The surface covered by this binder was a largely hydrophobic, helical patch and its neighboring loops on Soj, a chromosome-partitioning ATPase from Nocardia. All structures and binding outcomes here were computed rather than measured.

Target sequence: MEGLGLVELRSETSSGQRTGSVEVVGPLGAAQPANAAADEDGFDWLGRTRAGRVLRLERPQRIWEAERAPGRSRPYVVATFNLKGGVGKTTTTAALAEILSAEFDKRVLLIDLDPQANLTAMMVGENRAMELDSGDGTLAAIFAAALAGRPAPDVRALIQHEVSPMHAVTTVDLLPASPKLIALQDEMPALRQGEPTAVLARALSGVLEDYDYVLVDCPPNLGPITQNGLRLSDGYLIPTIPDIMSTYGIPPVQAHLRHLAARWGDPLEELGVVVTKYRRSSAVHRTTLEILQANRTLPRLFPTRIPDSNQIAAAAAFTDFGSLRRKYGTGGQFLALRELTADFLATTRITLAWGR

Starting minibinder, 79 residues: SEEDEEEDARLYVEILELLLELGSTGDESLEARIMSAVNRVKNPAFRALFRLRAEGMFRLVQEFKDSDRDGSPGDFQIQ

This is the structural model for those sequences.
Amino acid sequence: MEGLGLVELRSETSSGQRTGSVEVVGPLGAAQPANAAADEDGFDWLGRTRAGRVLRLERPQRIWEAERAPGRSRPYVVATFNLKGGVGKTTTTAALAEILSAEFDKRVLLIDLDPQANLTAMMVGENRAMELDSGDGTLAAIFAAALAGRPAPDVRALIQHEVSPMHAVTTVDLLPASPKLIALQDEMPALRQGEPTAVLARALSGVLEDYDYVLVDCPPNLGPITQNGLRLSDGYLIPTIPDIMSTYGIPPVQAHLRHLAARWGDPLEELGVVVTKYRRSSAVHRTTLEILQANRTLPRLFPTRIPDSNQIAAAAAFTDFGSLRRKYGTGGQFLALRELTADFLATTRITLAWGR
Amino acid sequence: SEEDEEEDARLYVEILELLLELGSTGDESLEARIMSAVNRVKNPAFRALFRLRAEGMFRLVQEFKDSDRDGSPGDFQIQ
Repeated sequence: MEGLGLVELRSETSSGQRTGSVEVVGPLGAAQPANAAADEDGFDWLGRTRAGRVLRLERPQRIWEAERAPGRSRPYVVATFNLKGGVGKTTTTAALAEILSAEFDKRVLLIDLDPQANLTAMMVGENRAMELDSGDGTLAAIFAAALAGRPAPDVRALIQHEVSPMHAVTTVDLLPASPKLIALQDEMPALRQGEPTAVLARALSGVLEDYDYVLVDCPPNLGPITQNGLRLSDGYLIPTIPDIMSTYGIPPVQAHLRHLAARWGDPLEELGVVVTKYRRSSAVHRTTLEILQANRTLPRLFPTRIPDSNQIAAAAAFTDFGSLRRKYGTGGQFLALRELTADFLATTRITLAWGR
Repeated sequence: SEEDEEEDARLYVEILELLLELGSTGDESLEARIMSAVNRVKNPAFRALFRLRAEGMFRLVQEFKDSDRDGSPGDFQIQ
């Protein structure tokens, strides 16, 4: 039962996404940049070079999605999540957004669901983050209104435009977090109207189509606030330090997210593991990475290994570093993040082409 | 000692693979095997850490099973 049942459960959970035909997409290395996934499994992520045909895949309409119309953009919504905190999730999310904006000309919305509000502070500065919290200018107001039985606030008024201290980053917006989310998460099971996991999606109705990408920074738990972020999402990334403390929770997360997506009736794509804070000199890191790569029931790994770096850690400061290369590190760290972003684009572009 | 470090390295692999299997399968019979391996770790700091993570995983697996039975989304957290 165990091994066979779990493999079939994963497969059925994946196929438990919308009933439309789906070309099976393996691990994310379908991108051409790495030496990776396509050659090992003998399959083509696009299908075009082998079969000469690509099946059209249409993503189901989401709760937040306005009526589909010609010319209306449909974003790809991605959650970043790990049950273990401190895995470089916030920096990875911020780097993806800033590079998507400055180098790939994408419009990006960041949604910060973590009550620690580190992404918010990184993108608008600590003083501004405190002003927004004090003035009820964060997404906590959405959950508070729902719990009070009041209409949702105007979400467009909560969105902070053109965030980032970097002058080259001009198309990143933010829906900011608040420490108030801690108490709100505890209160969400008592919600009297509507589903507790759909509050954010309903409040965002018609808003996300202004963007090419939406990146949702989730707290390190699977509580109701996190589930609101996941329920928005088309897929998720798992930033992970390659050690036992950060990796042992991956299989139960896979199983639980498949279960939740099936209950919601909304597909949720497992995009892969993003290796963070990698130390080449660490035997623990190398051994753990080998174990993760060898286990085909785990999520695939992105080829990029984001190094453990004081420059990456310092990138959280709200300062214009002059360039993204200087912000994230001139010793190859920025290039690793740029490579990750290219792989991310390749992965999500395949899905977008099939959905629209 | 080098022998102790080599044994702890082998135990790290064993413990991680068993934890990943437990998380994938929910097979609670693995818990005794995991704790047997944890108890053999020589370095006391590593032993305490692996015990904490193993016990966290055991709770996580149980919370997932409890959530699946009643249909509620669990409030899963690990340390």

The binder's first helix laid Tyr12, Val13, Leu16, Leu19 and Leu20 across a target region that included Ile244, Pro251, Thr288 and Ile291. Its third helix ran from target Ile244 and Met245 past Tyr248 to His259, and its tail reached the target loops around Leu83 and Leu222. Each design was compared with the baseline, meaning the best sequence up to that point.

The first design made the change Leu52Lys in the third helix, where the leucine had no steady contact with the target. Following this change, the binder was predicted to bind more tightly, and Lys52 entered the baseline. The lysine found no lasting partner either, so the contacts did not explain the gain.

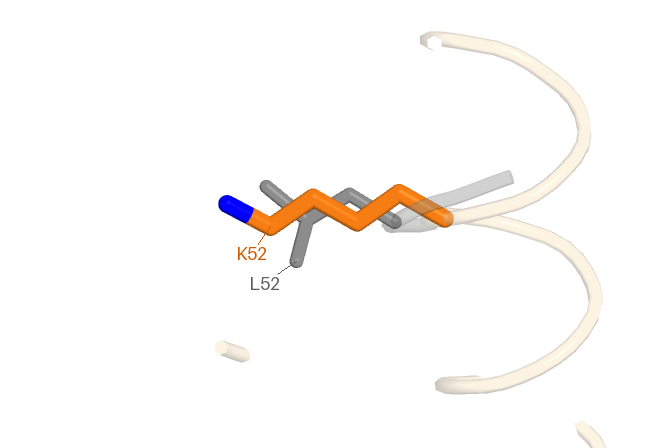
Leu52Lys, with the old side chain gray and the new one orange; target residues, blue in these close-ups, are too distant to appear here. Dashes in these pictures mark polar contacts in a single prediction; some don't hold up in repeat predictions, and the text doesn't count them.

Phe76Tyr added a hydroxyl to a tail residue that lay against target Leu222 and His256 and shared a backbone hydrogen bond with Leu222. The computed verdict was neutral for binding, so Phe76 stayed. Tyrosine kept the packing without that bond, while the backbone of binder Asp68 gained one to target Arg263, possibly offsetting the loss.

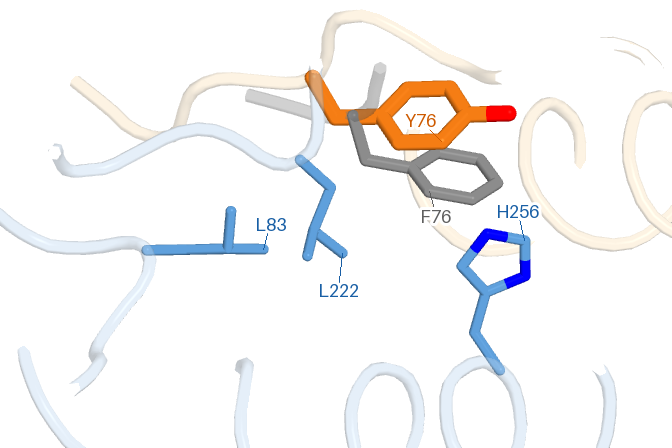
Phe76Tyr with target Leu83, Leu222 and His256.

Phe46Ser removed a third-helix ring that rested on Leu4, near the target's N terminus. With serine, the modelled binder held the target just as firmly, and the baseline stood. Ser46 made no persistent contact, suggesting that the ring's contact had contributed little.

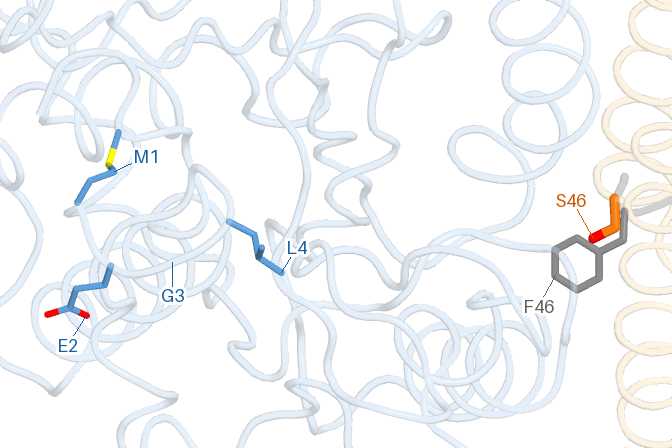
Phe46Ser with target Met1, Glu2, Gly3 and Leu4.

Ala9Ile enlarged a first-helix residue that only grazed target Leu4. The bottom line was poorer predicted binding, so alanine was retained. Isoleucine gained no stable contact for its extra bulk. Its branched side chain may have suited the helix less well, though the contacts offered no clear cause.

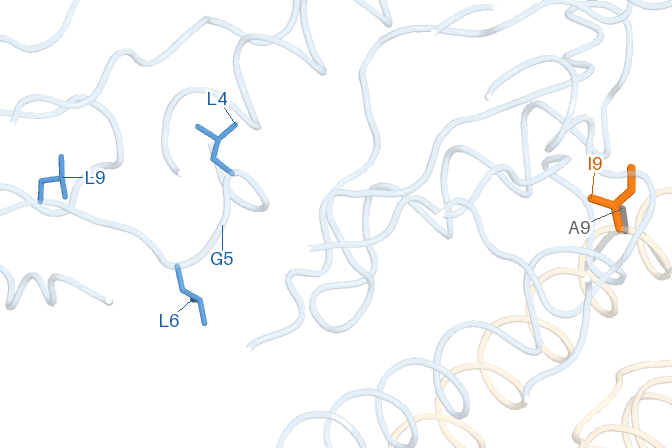
Ala9Ile with target Leu4, Gly5, Leu6 and Leu9.

Gly74Met put a long side chain on a tail residue whose backbone hydrogen-bonded to target Gln227. This binder was expected to bind as tightly as the baseline, and the change was set aside. Met74 leaned on target His256 and formed a backbone bond with Gly223, but binder Gly71 and Phe76 lost their backbone bonds to target Arg263 and Leu222, respectively. Gains and losses may have cancelled.

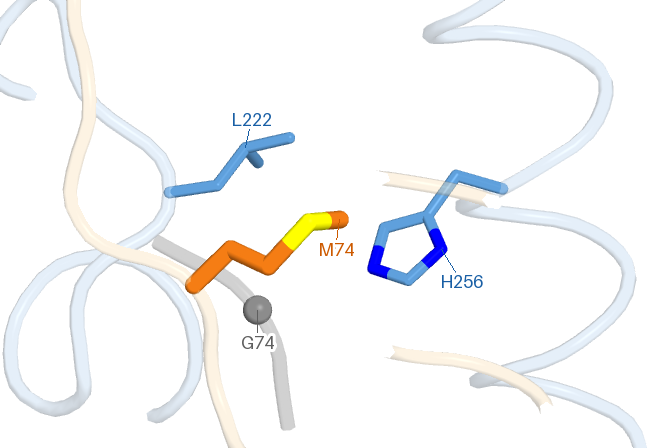
Gly74Met with target Leu222 and His256.

Gly71Trp replaced the loop glycine whose backbone bonded to target Arg263. The predicted verdict was destabilizing for binding, and glycine stayed. Tryptophan lay against target His256 and His259, but the Arg263 bond disappeared and binder Asp68 no longer rested on His259. The large ring probably disturbed a local arrangement that flexible glycine allowed.

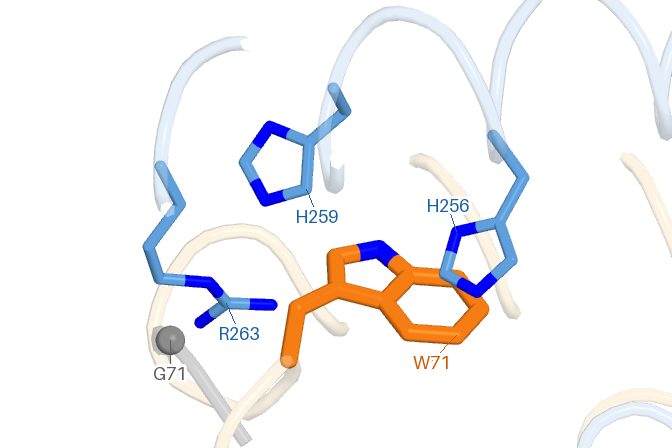
Gly71Trp with target His256, His259 and Arg263.

Ile78Glu introduced a charge near the binder's C terminus, where isoleucine touched target Leu83 and Tyr248. With glutamate, the binder held on about as firmly in the prediction, leaving the baseline unchanged. Glu78 had no regular partner, and binder Leu19 lost contact with target Tyr248. The hydrophobic contacts at the tail's tip appeared dispensable.

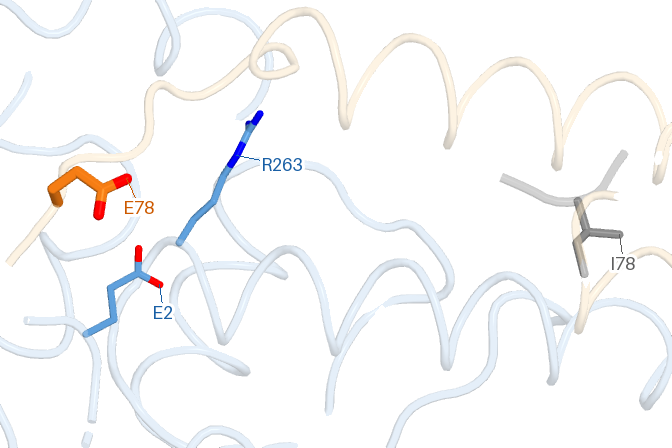
Ile78Glu, with the old binder laid onto the new pose, and target Glu2 and Arg263.

Asp75Gly removed an acidic tail side chain that brushed target Asn221, Leu222 and Gly223. On balance, computed binding was unaffected, and Asp75 remained. Glycine still skimmed the latter two, and the backbone of binder Asp68 gained a hydrogen bond to target His259. The side chain at position 75 had apparently done little at the interface.

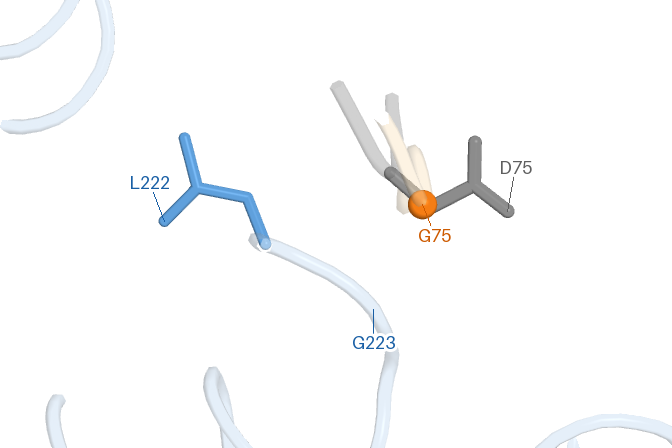
Asp75Gly with target Leu222 and Gly223.

Arg53Ala shortened a third-helix residue that lay across target Met245 and Tyr248. Following this change, the binder was predicted to bind far more tightly, and Ala53 joined Lys52 in the baseline. Alanine sat against target Ile244 and Tyr248. Around it, binder Tyr12, Leu49 and Lys52 picked up target Thr287, Ile244 and Met245, respectively, although binder Leu16 lost Ile244 and Leu19 lost Tyr248. A long, charged arginine was probably a poor fit on this hydrophobic patch, whereas a methyl group let the helices settle without burying a charge.

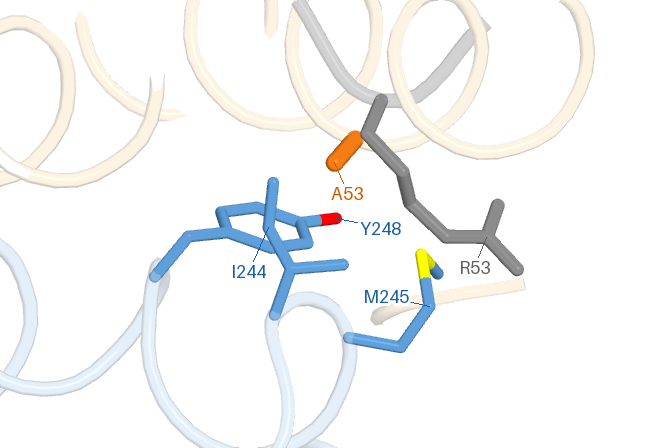
Arg53Ala with target Ile244, Met245 and Tyr248.

Phe64Ile exchanged a third-helix ring that contacted target Leu222, Pro252, Val253 and His256. The modelled effect on binding was neutral, so phenylalanine was kept. Isoleucine reached only Pro252 and His256, and binder Leu60 lost target Tyr248. A smaller hydrophobic group seemed sufficient here.

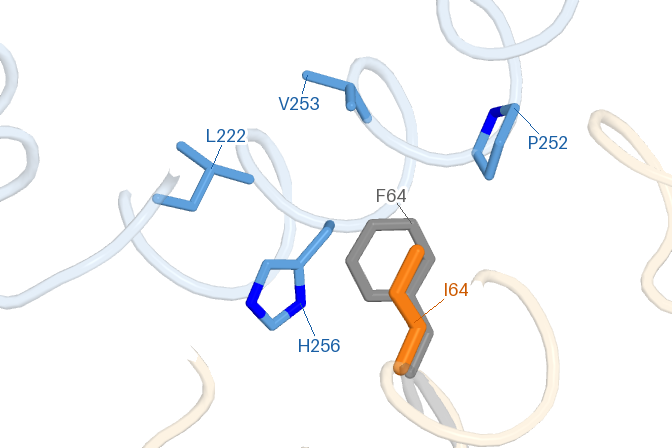
Phe64Ile with target Leu222, Pro252, Val253 and His256.

Asp68Thr took the charge off a third-helix residue resting on target His259. With threonine, the binder was computed to hold the target just as firmly, and the change was not adopted. Thr68 still met His259, while binder Leu20, Phe64 and Phe76 added contacts with target Leu298, His259 and Leu83, respectively. The negative charge was apparently not required.

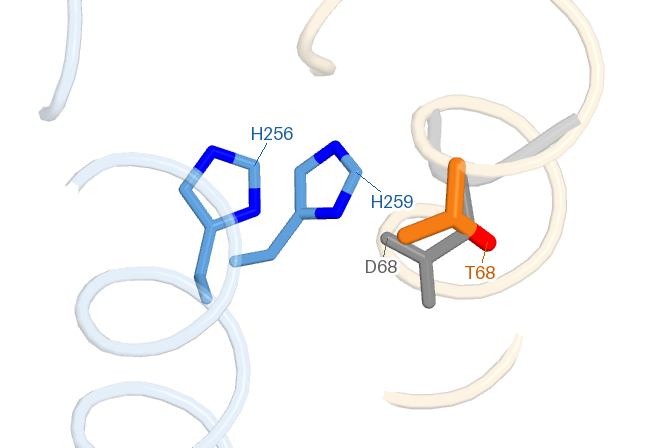
Asp68Thr with target His256 and His259.

Ile78Trp enlarged the tail isoleucine, which in this baseline touched target Leu83, Lys84 and Tyr248. The bottom line was no real difference in predicted binding, so Ile78 stayed. Tryptophan lay on target Pro252 and Ala255 instead, binder Asp68 gained a hydrogen bond to target His256, and binder Leu60 lost target Tyr248. As with glutamate, the result suggested a tip that could rearrange at little cost.

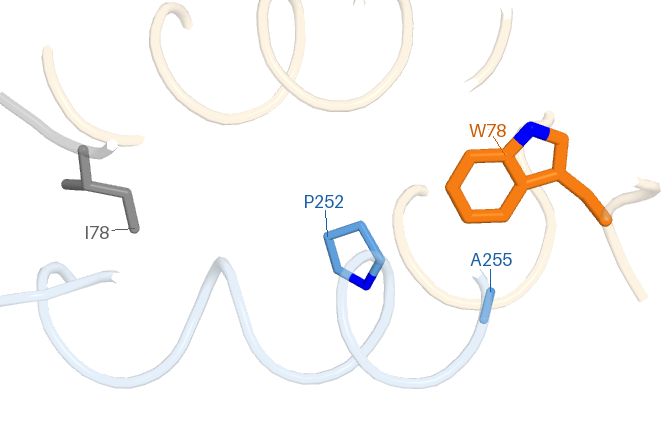
Ile78Trp, with the old binder laid onto the new pose, and target Pro252 and Ala255.

Gly74Val placed a branched side chain where glycine now only brushed target Leu222 and Gly223. The resulting binder was expected to bind more tightly, and Val74 was carried forward. Valine itself made only glancing contact with those residues and His256. However, binder Asp68 gained hydrogen bonds to target His256 and His259, and binder Gln77 reached target Pro220, while binder Leu60 lost target Tyr248. Valine may have restricted the loop in a useful way that glycine and flexible methionine did not, although methionine was tested on an earlier baseline.

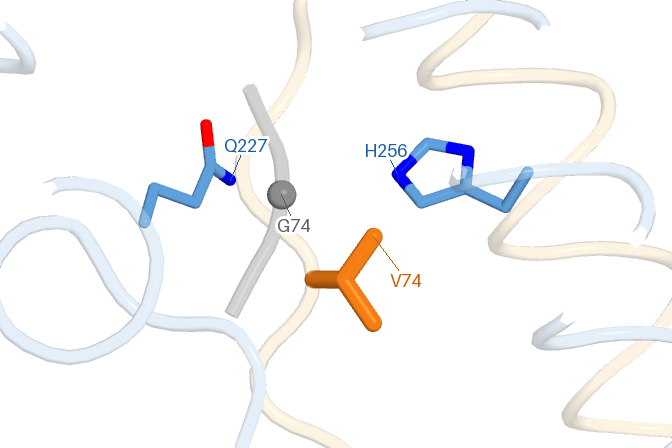
Gly74Val with target Gln227 and His256.

Gly23Asn added a polar side chain to the first helix, at a spot in faint contact with target Pro251 and Pro252. The computed verdict was destabilizing for binding, and Gly23 remained. Asparagine pressed against both prolines, and binder Tyr12 and Leu20 gained contacts. However, binder Ser24 lost its hydrogen bond to target Thr297, and binder Leu19 and Gln77 came away from target Ile244 and Pro220. The added bulk probably nudged the helix out of register, and proline rings offer an amide little in return.

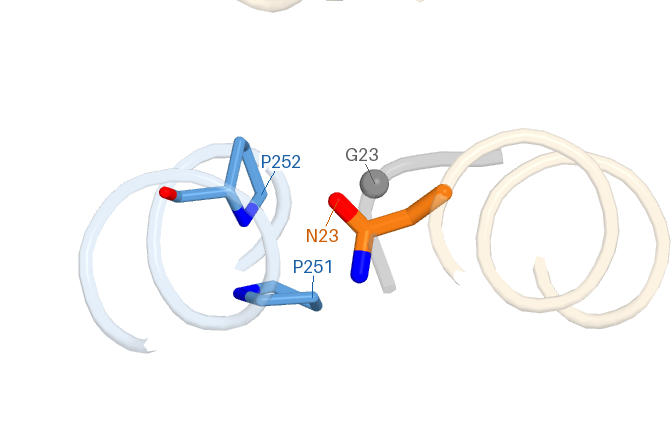
Gly23Asn with target Pro251 and Pro252.

Ala53Phe put an aromatic ring where alanine met target Ile244 and Tyr248. With phenylalanine, the modelled binder held the target less firmly, so alanine stayed. The ring touched both residues plus Met245, but the pose shifted. Binder Leu16 regained target Ile244, while binder Leu49 lost Ile244 and Met245 and binder Phe50 lost Ile244. Taken with arginine, this suggested that bulk at position 53 was a problem even without a charge.

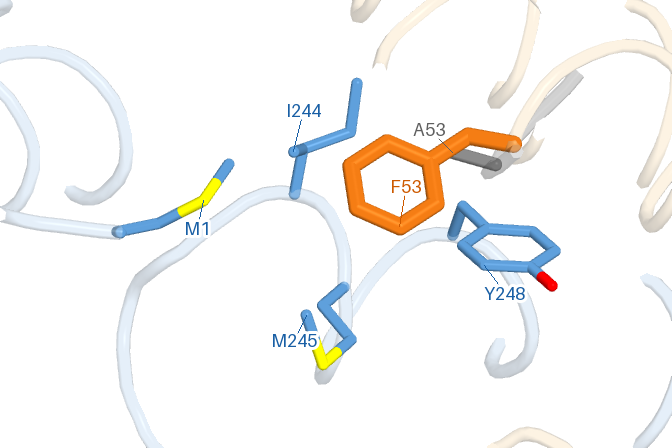
Ala53Phe with target Met1, Ile244, Met245 and Tyr248.

Leu20Ala trimmed a first-helix leucine that rested on target Pro251. Overall, predicted binding was unaffected, and the baseline kept leucine. Alanine only skimmed target Pro251, Asn295 and Leu298, and binder Ser24 lost its bond to target Thr297. New contacts from binder Tyr12 to target Val284 and from binder Leu16 to target Ile244 may have compensated.

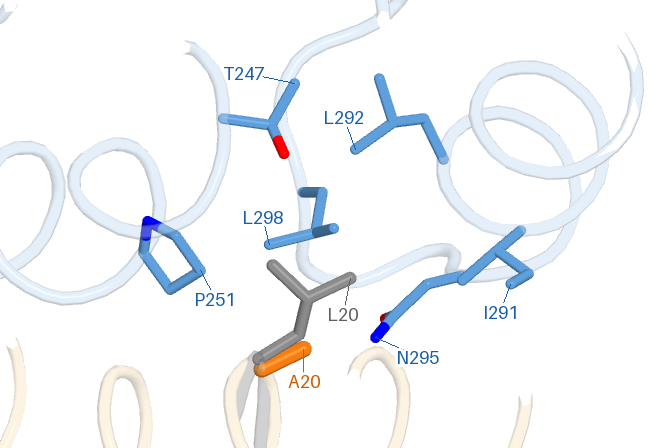
Leu20Ala with target Thr247, Pro251, Ile291, Leu292, Asn295 and Leu298.

The best design overall combined Leu52Lys, Arg53Ala and Gly74Val. It was predicted to bind far better than the start, with a confidently modelled interface.

Final sequence: SEEDEEEDARLYVEILELLLELGSTGDESLEARIMSAVNRVKNPAFRALFRKAAEGMFRLVQEFKDSDRDGSPVDFQIQ

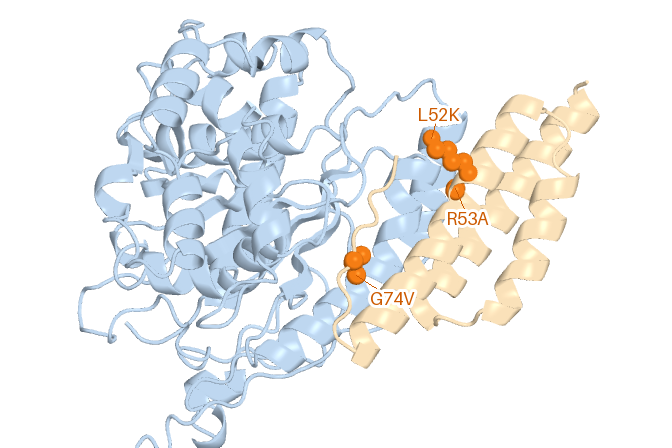
The final complex, with the target pale blue, the binder pale orange, and the changed side chains Lys52, Ala53 and Val74 as orange spheres.

For this target, the predictions favored close hydrophobic packing around Ile244, Met245 and Tyr248, supplied by binder Leu19, Leu49, Phe50 and Met57 around a small alanine at position 53. Binder Tyr12 added a ring and hydrogen bonds to target Thr288 and the Ile244 backbone, while binder Val13 and Leu16 covered target Ile291. Farther along, binder Leu60 and Phe64 covered target Pro252, and binder Asp68 engaged target His256 and His259. Many of these positions were never varied, so their roles were inferred from contacts alone.

The predictions also favored lysine over leucine at binder position 52 and valine over glycine at 74. They tolerated a smaller hydrophobic residue at 20 or 64, threonine at 68, and the changes tried at 46, 75, 76 and 78. What they argued against was added bulk at Ala9, Gly23, Ala53 and Gly71, even where the larger side chain itself touched more of the target.